Designing a nanobody against a ParB-like nuclease domain protein

The target is a ParB-like nuclease domain-containing protein from Burkholderiaceae.

Target sequence: MNCPLVDDDTIQAYARAVIEAEGFAAFRPTAPAYRYAVAGLSSERFPPERLHTLPIAEIEPPLRDVGVALFPRAKRILDGMLRGDALPPIYLELLPEIPGPYRYRTTDGFHRFHLSRVLSFSQIPAIVWLSFE

Starting nanobody, numbered sequentially along the chain: QVQLQESGGGLVQAGGSLRLSCKASGITFSTFVMTWYRQAPGKERELVALIGKNGGIITVDSVKGRFTISRDNVQNTVYLEMNNLKPEDTAVYYCNAYETKYGENYWGQGTQVTVSS

Predicted structure:
């Protein structure tokens, strides 16, 4: 009875379908990453010294099981990215030095990751935490 | 030559069922994400359901529990089983094949589904 897990190709196809349905098929970035802000957010959770704009290619794509089916927030995020509204940075965990294709893993902000990638941003604003420090 | 051919549409009463098929040729079917879209008159084309090459499924909320997407990689065919149909499901249903590695993207011609009250 196990449902197959949704893979990254399926999530990419879905994110592409979402941006087309919301009228963003012609969107082209004017900056490497979406505009971010931390105003009104705790400096404990968003310390400036851990804030970076990092290459999306170095971030392991987050995967979800069958229950990831929906991006109910997608329109709000896309409108913000189009208008250049300041959006929160995502959260990343630094991966161990063990060789692999990715340096970081997303721990919060999955929708902003997938939408940033399908909109062709090259980078993403992020807070990086060390999981074992 | 790539071809996606939808079939199985038609006229059905509300509460009824239909099974749509989309047969693909000219592609390596097993490497494509297969998707059903629909477009009602005067409206934008909208996603209904998709199925990844490994069988993972995403279905939009408006049809969840009523529509089931599946694929047969031997017959190069994707299906949409539509149950408990409603008049608002009336649309032309399109098959789409998308392959993310090379960006290949193909569309079928569509099949009409009409749900009468």
């Amino acid at each position: 009875m196990n449902c197959p897990l949704v893979d990254d190709d399926t999530i990419q196809a879905y994110a592409r379908a979402v941006i087309e349905a919301e009228g963003f098929a012609a969107f082209r970035p004017t900056a490497p990453a979406y505009r971010y802000a931390v105003a009104g957010l705790s400096s404990e959770r968003f310390p400036p010294e851990r804030l970076h704009t990092l290459p999306i290619a170095e971030i392991e794509p987050p995967l979800r099981d069958v229950g990831v089916a929906l991006f109910p927030r997608a329109k709000r995020i896309l409108d913000g990215m189009l208008r250049g509204d300041a959006l929160p940075p995502i959260y990343l965990e630094l991966l161990p030095e063990i060789p692999g294709p990715y340096r970081y893993r997303t721990t919060d902000g999955f929708h902003r990751f997938h939408l940033s990638r399908v909109l062709s941003f090259s980078q993403i604003p992020a807070i990086v935490w060390l999981s074992f420090e | 030559q790539v071809q996606l051919q939808e079939s199985g549409g038609g006229l059905v009463q509300a509460g009824g069922s239909l099974r749509l098929s989309c047969k693909a040729s000219g592609i390596t079917f097993s490497t494509f994400v297969m998707t059903w879209y629909r477009q009602a008159p005067g409206k934008e084309r909208e996603l209904v359901a998709l199925i990844g090459k490994n069988g993972g499924i995403i279905t939009v909320d408006s049809v969840k529990g009523r529509f089931t997407i599946s694929r047969d990689n031997v017959q190069n065919t994707v299906y949409l089983e539509m149950n408990n149909l409603k008049p608002e499901d009336t649309a032309v249903y399109y098959c789409n094949a998308y392959e993310t590695k090379y960006g290949e993207n193909y569309w079928g011609q569509g099949t009409q589904v009409t749900v009468s009250s």

Nothing here has been measured; all structures and outcomes are computed predictions.

How does Gly56Tyr affect the binder's recognition of the target?

Prediction: Recognition looks essentially the same, and the starting sequence remains the working design. In CDR2, glycine only grazes the target's Pro4, Leu5, Val6 and Thr10. Tyrosine packs against the first three, but binder Ile58 loses target Thr10, which may cancel the gain.

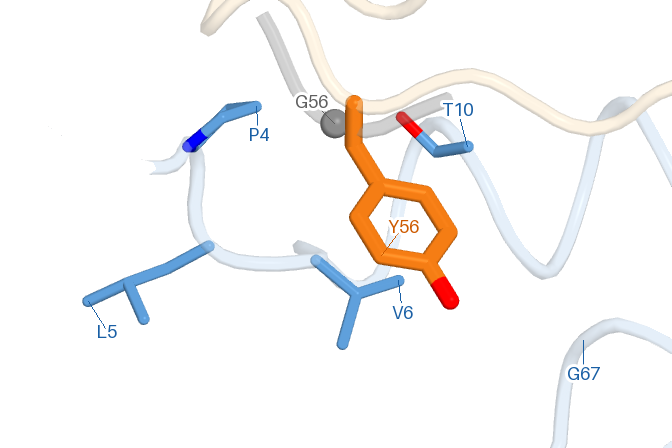
Gly56Tyr near target Pro4, Leu5, Val6 and Thr10, with the old side chain gray, the new one orange and target residues blue. Each close-up shows one of several predicted models, with close polar atoms joined by dashes; the description keeps to bonds found in a majority of the models.

Would Ile58Leu compromise the binder's hold on the target?

Prediction: Yes, severely, so the edit is dropped. This CDR2 isoleucine rests against the target's Val6, Thr10, Tyr14 and Ala69, whereas with leucine the binder cannot be placed reliably. Both residues are hydrophobic and equal in size, so the branching of the side chain probably matters.

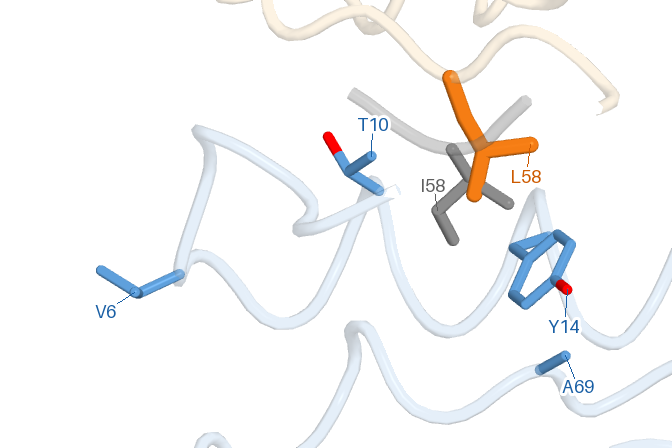
Ile58Leu near target Val6, Thr10, Tyr14 and Ala69.

Are Leu50Tyr and Asn105Val together likely to hurt the interaction?

Prediction: Yes, badly, and neither is kept. Leu50 in CDR2 lies against the target's Ala13 and Tyr14, while Asn105 in CDR3 has no consistent partner. The variant yields no trustworthy binding arrangement. Tyrosine may be too bulky, but the two effects cannot be separated.

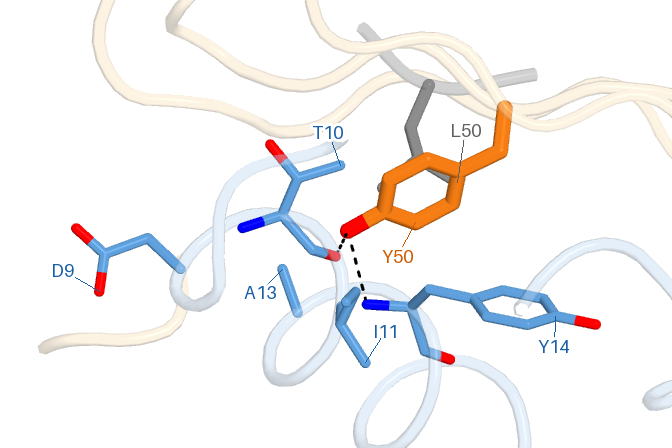
Leu50Tyr near target Thr10, Ala13 and Tyr14.

With Leu50Phe alone, is binding increased, decreased or unchanged?

Prediction: Greatly decreased, so leucine stays. Its packing against the target's Ala13 and Tyr14 again gives way to an uncertain placement. Phenylalanine lacks tyrosine's hydroxyl, which suggests that an aromatic ring is itself too large or rigid for this spot.

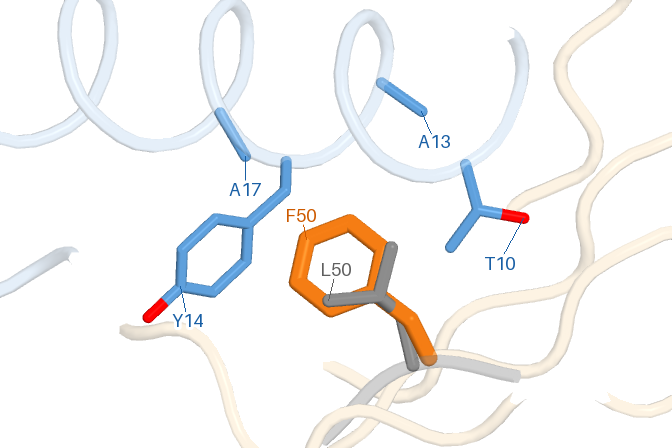
Leu50Phe near target Thr10, Ala13, Tyr14 and Ala17.

What does Val33Ile do to recognition?

Prediction: Recognition is about the same, and the edit is not adopted. Both side chains at this CDR1 position touch the target's Asp9 and Ala13, so the extra carbon finds no new partner. Elsewhere, binder Thr100 loses its hydrogen bond and packing with target Asp9, and binder Ile58 loses target Thr10, at no apparent net cost.

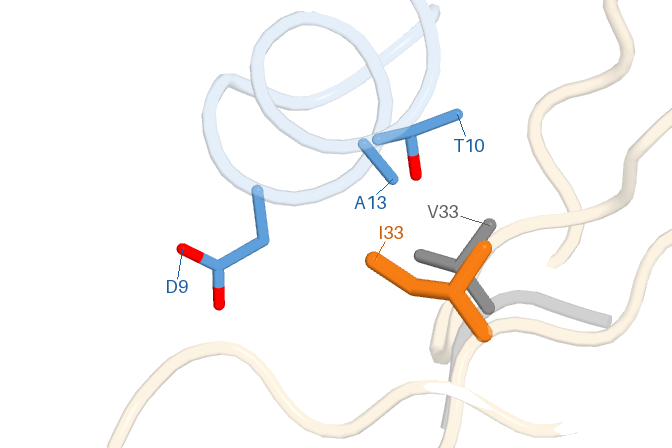
Val33Ile near target Asp9, Thr10 and Ala13.

Would Thr100Val loosen the binder's grip?

Prediction: No, the grip should tighten, and this variant becomes the working design. Threonine in CDR3 hydrogen-bonds to the target's Asp9 and packs against it. Valine replaces the hydroxyl with a methyl, giving up the bond but touching both Asp9 and Gln12. Nonpolar packing on this helix seems worth more than a bond that must compete with water.

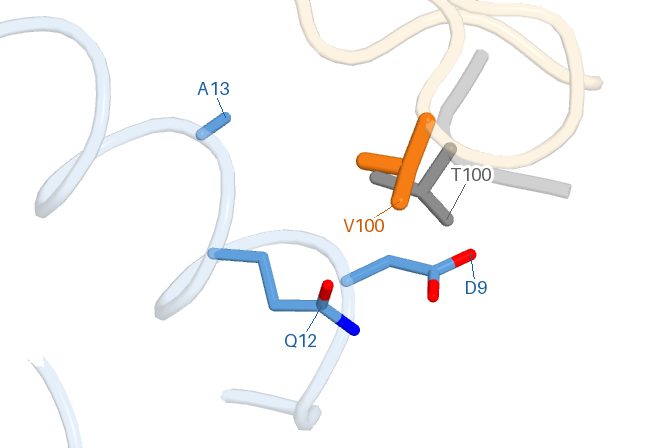
Thr100Val near target Asp9, Gln12 and Ala13.

With Val100 in place, is Gly56Tyr likely to harm the interaction?

Prediction: Yes, it likely does, so glycine stays. Of the target residues that glycine skims, tyrosine now engages only Val6, while binder Ile58 loses both Val6 and Thr10. Binder Tyr37 and Leu47 gain target Ala17, and binder Lys53 packs against target Asp9, apparently without making up the loss. The ring's fit seems to depend on the rest of the binder.

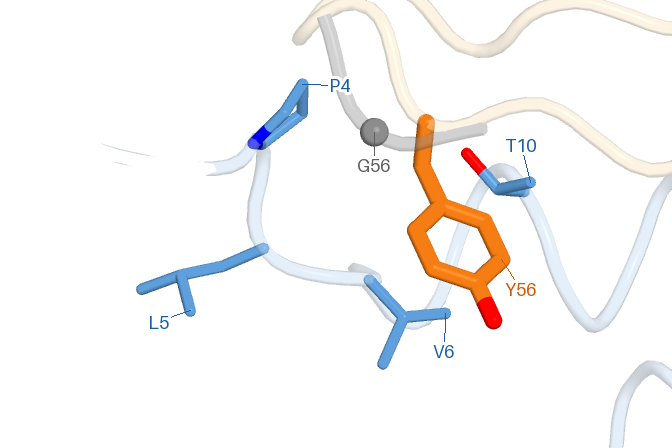
Gly56Tyr near target Pro4, Leu5, Val6 and Thr10.

Does Asn54Val raise binding, lower it or leave it unchanged?

Prediction: It lowers binding and is discarded. Asparagine in CDR2 hydrogen-bonds to the target's Asp7, whereas valine can only lean against it. Although binder Lys53 gains packing with target Asp9, leaving Asp7's carboxylate beside a nonpolar group is probably costly.

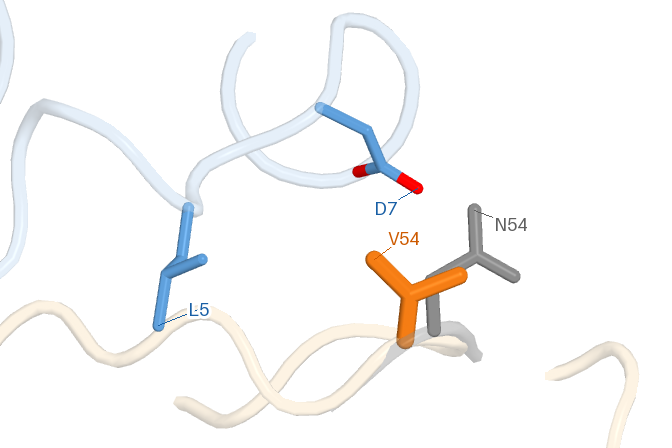
Asn54Val near target Leu5 and Asp7.

How well does the binder recognise the target after Gly56Ala?

Prediction: Recognition suffers, and the working design stands. Alanine trades glycine's glancing contacts for packing against the target's Val6. Binder Asn54 loses its bond to target Asp7, and binder Ile58 loses target Val6 and Thr10. New packing of binder Leu47 with target Ala17 and binder Lys53 with target Asp9 does not seem to compensate. Even a methyl may shift CDR2.

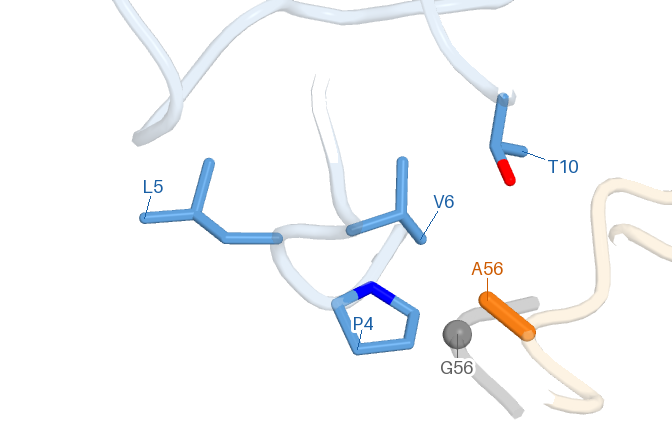
Gly56Ala near target Pro4, Leu5, Val6 and Thr10.

Would Val33Ser compromise the hold on the target?

Prediction: No, the hold should strengthen, and Ser33 joins Val100 in the working design. Serine only brushes the target's Asp9 and Ala13, where valine packed. Binder Ile58 loses target Val6 and Thr10, but framework Tyr37 now hydrogen-bonds to the backbone of target Ala17 and packs against Ala17 and Glu20. The smaller residue may let the binder settle differently along the helix.

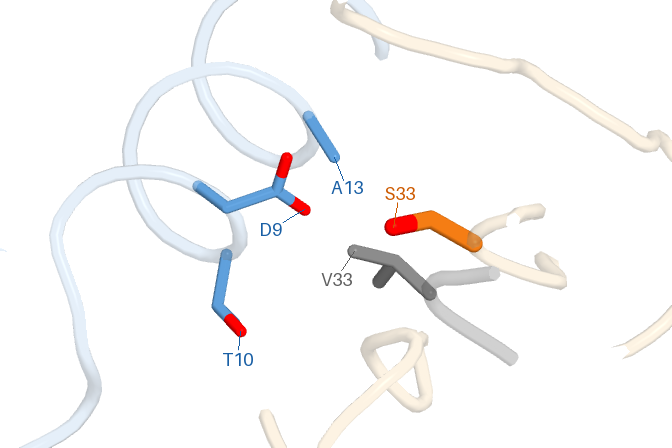
Val33Ser near target Asp9, Thr10 and Ala13.

Is Tyr98Trp likely to hurt the interaction?

Prediction: Yes, it probably hurts, so tyrosine is retained. In CDR3, tryptophan keeps tyrosine's contacts with the target's Ala13 and Arg16 and adds Gln12, while binder Ile58 regains target Thr10. However, binder Val100 loses target Asp9 and Ala13, suggesting that the larger ring displaces a useful neighbour.

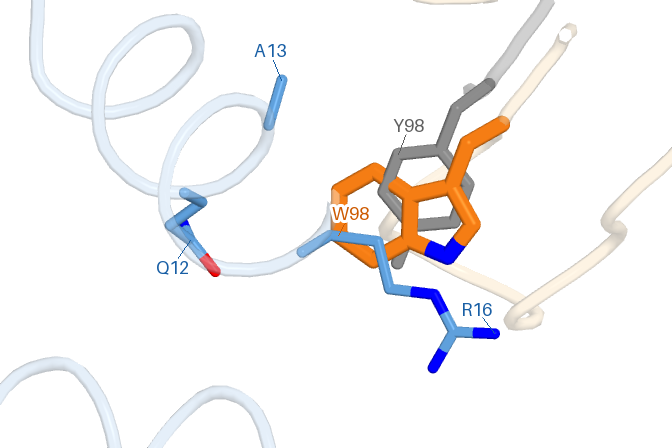
Tyr98Trp near target Gln12, Ala13 and Arg16.

With Gly52Asn and Gly56Met together, is binding increased, decreased or unchanged?

Prediction: Sharply decreased, and both edits are dropped. The two CDR2 glycines lightly touch the target's Thr10, with Gly56 also near its Val6. The variant has no dependable docked structure. Added side chains could crowd the target or distort the loop, but neither edit can be singled out.

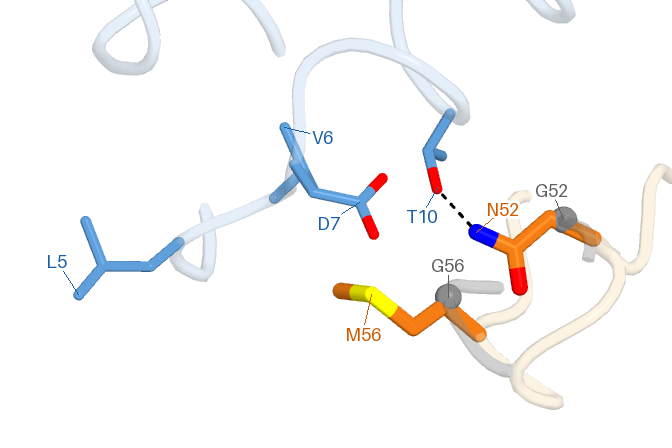
Gly52Asn and Gly56Met near target Leu5, Val6, Asp7 and Thr10.

What do Gly56Tyr and Tyr102Ser together do to recognition?

Prediction: Recognition improves, and both enter the working design. Where glycine skimmed the target's Val6 and Thr10, tyrosine covers Pro4, Leu5, Val6 and Thr10. Binder Asn54 gains a hydrogen bond to the backbone of target Leu5, though binder Leu47 loses target Phe71. Position 102 in CDR3 has no lasting contact before or after. The ring's broad packing plausibly helps, but Gly56Tyr alone brought no benefit earlier, so Ser102 or the previously adopted Ser33 may be needed too.

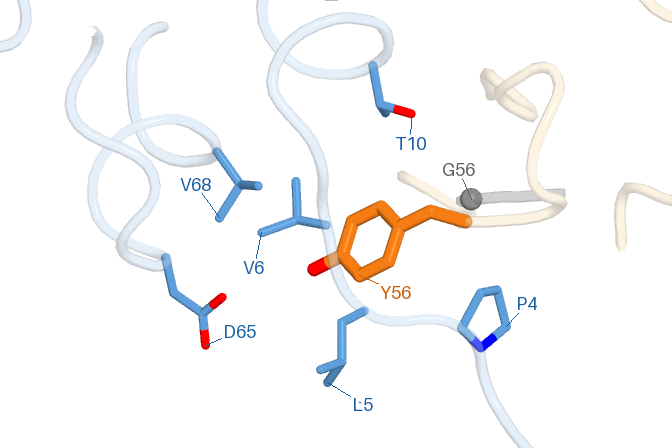
Gly56Tyr near target Pro4, Leu5, Val6 and Thr10.

Would Val100Ala weaken the binder's hold?

Prediction: Yes, it likely would, so valine remains. Valine spans the target's Asp9, Gln12 and Ala13, while alanine reaches only Gln12. As the comparison with threonine also suggests, this site seems to favor a nonpolar side chain with enough bulk to cover the helix.

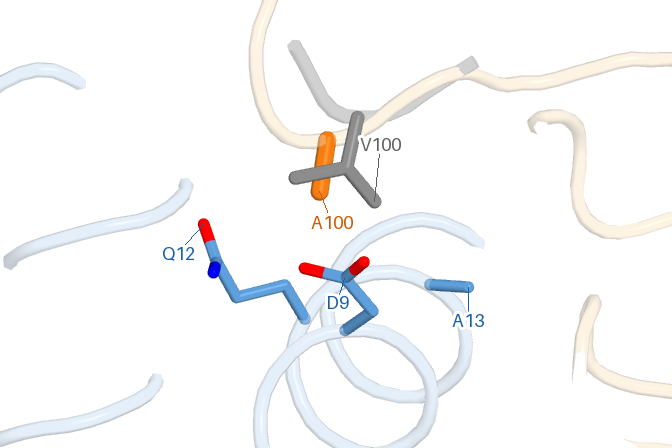
Val100Ala near target Asp9, Gln12 and Ala13.

Are Gly55Leu and Tyr56Leu together likely to harm the interaction?

Prediction: Yes, and neither is carried forward. In CDR2, Gly55 grazes the target's Pro4, but leucine there finds no regular partner. Leu56 keeps target Thr10 while losing Pro4, Leu5 and Val6, and binder Asn54 loses its bond to the target's Leu5 backbone. Reduced coverage of this loop is a plausible cause, though replacing the flexible glycine may also matter.

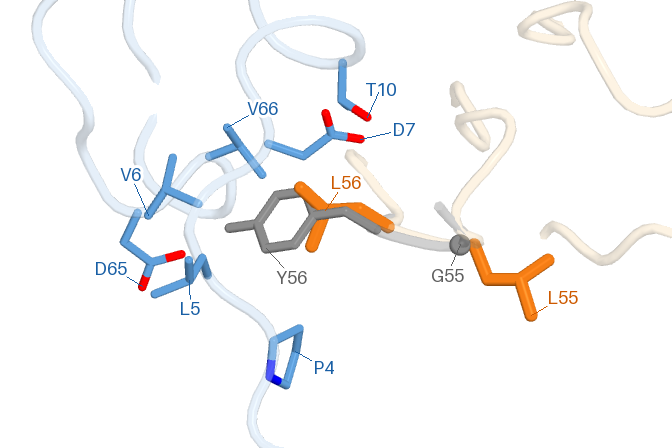
Gly55Leu and Tyr56Leu near target Pro4, Leu5, Val6 and Thr10.

Do Ser33Asp and Tyr56Thr together raise binding, lower it or leave it unchanged?

Prediction: They lower it greatly and are discarded. Asp33 packs against the target's Ala13 but brings a negative charge close to its Asp9. Thr56 keeps target Val6 and Thr10 but misses Pro4 and Leu5. Binder Asn54 loses its bond to target Leu5, and framework Arg45 loses its salt bridge to target Glu20. Repulsion and lost packing could both contribute.

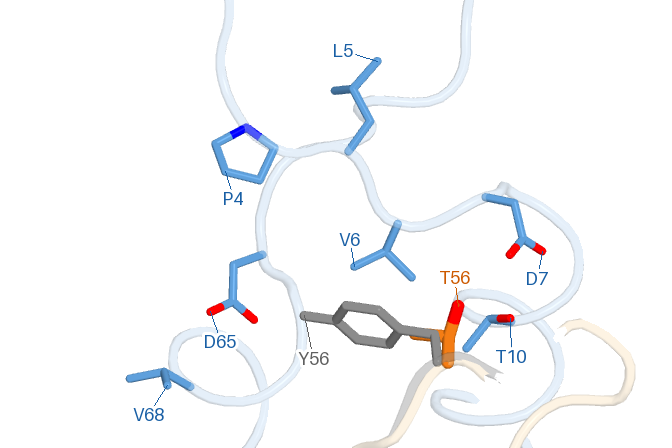
Tyr56Thr near target Pro4, Leu5, Val6 and Thr10.

How do Ser33Val and Tyr56Val together affect recognition?

Prediction: Recognition suffers badly, and the working design is unchanged. Val33 presses against the target's Ala13, which serine only brushed. Val56 reaches target Val6 and Thr10 but not Pro4 or Leu5, and binder Asn54 again loses its backbone bond. No charge is introduced, so repulsion is not needed for a large drop, though the share of each edit is unknown.

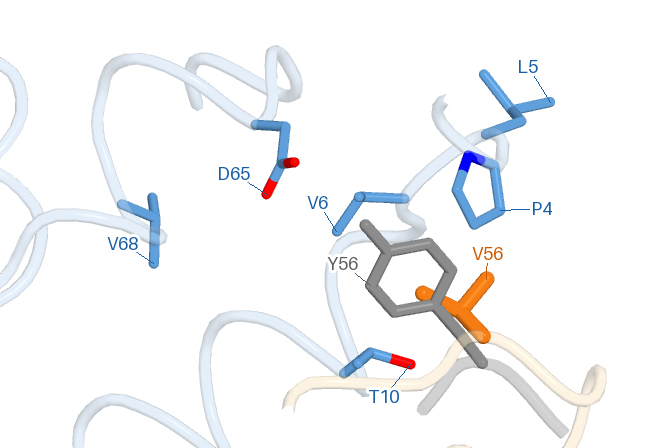
Tyr56Val near target Pro4, Leu5, Val6 and Thr10.

The best design overall carries Val33Ser, Gly56Tyr, Thr100Val and Tyr102Ser. It is predicted to bind far better than the starting nanobody, with a confidently modelled interface.

Final sequence: QVQLQESGGGLVQAGGSLRLSCKASGITFSTFSMTWYRQAPGKERELVALIGKNGYIITVDSVKGRFTISRDNVQNTVYLEMNNLKPEDTAVYYCNAYEVKSGENYWGQGTQVTVSS

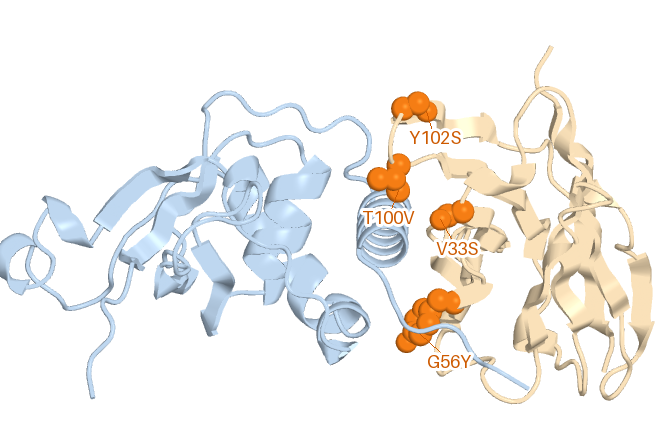
The final complex, with the target pale blue, the binder pale orange and side chains that differ from the start as orange spheres.

The predictions favor a binder that lies along the target's helix from Asp9 to Ala21 and covers the loop before it. On the helix, they favor closely fitted side chains: binder Leu50 against target Ala13 and Tyr14, binder Ile58 against Tyr14, binder Tyr98 against Ala13 and Arg16, and binder Val100 across Asp9, Gln12 and Ala13. A small, uncharged serine suits binder position 33. On the loop, binder Tyr56 covers target Pro4 through Val6, though its predicted benefit appears only alongside Ser33 and Ser102.

The target's acidic residues have polar partners in the model. Binder Asn54 hydrogen-bonds to Asp7, as well as to Thr10 and the Leu5 backbone. Binder Lys53 forms a salt bridge with Asp9, and binder Arg45 and Asn105 engage Glu20. Framework Tyr37 and Leu47 complete the surface around target Ala17, although neither was edited.

The predictions disfavor aromatic rings at binder position 50, leucine at 58, valine at 54, tryptophan at 98 and alanine at 100. On the less direct evidence of paired edits, they also argue against negative charge near the target's Asp9, replacing binder Gly52 or Gly55, and shrinking binder Tyr56.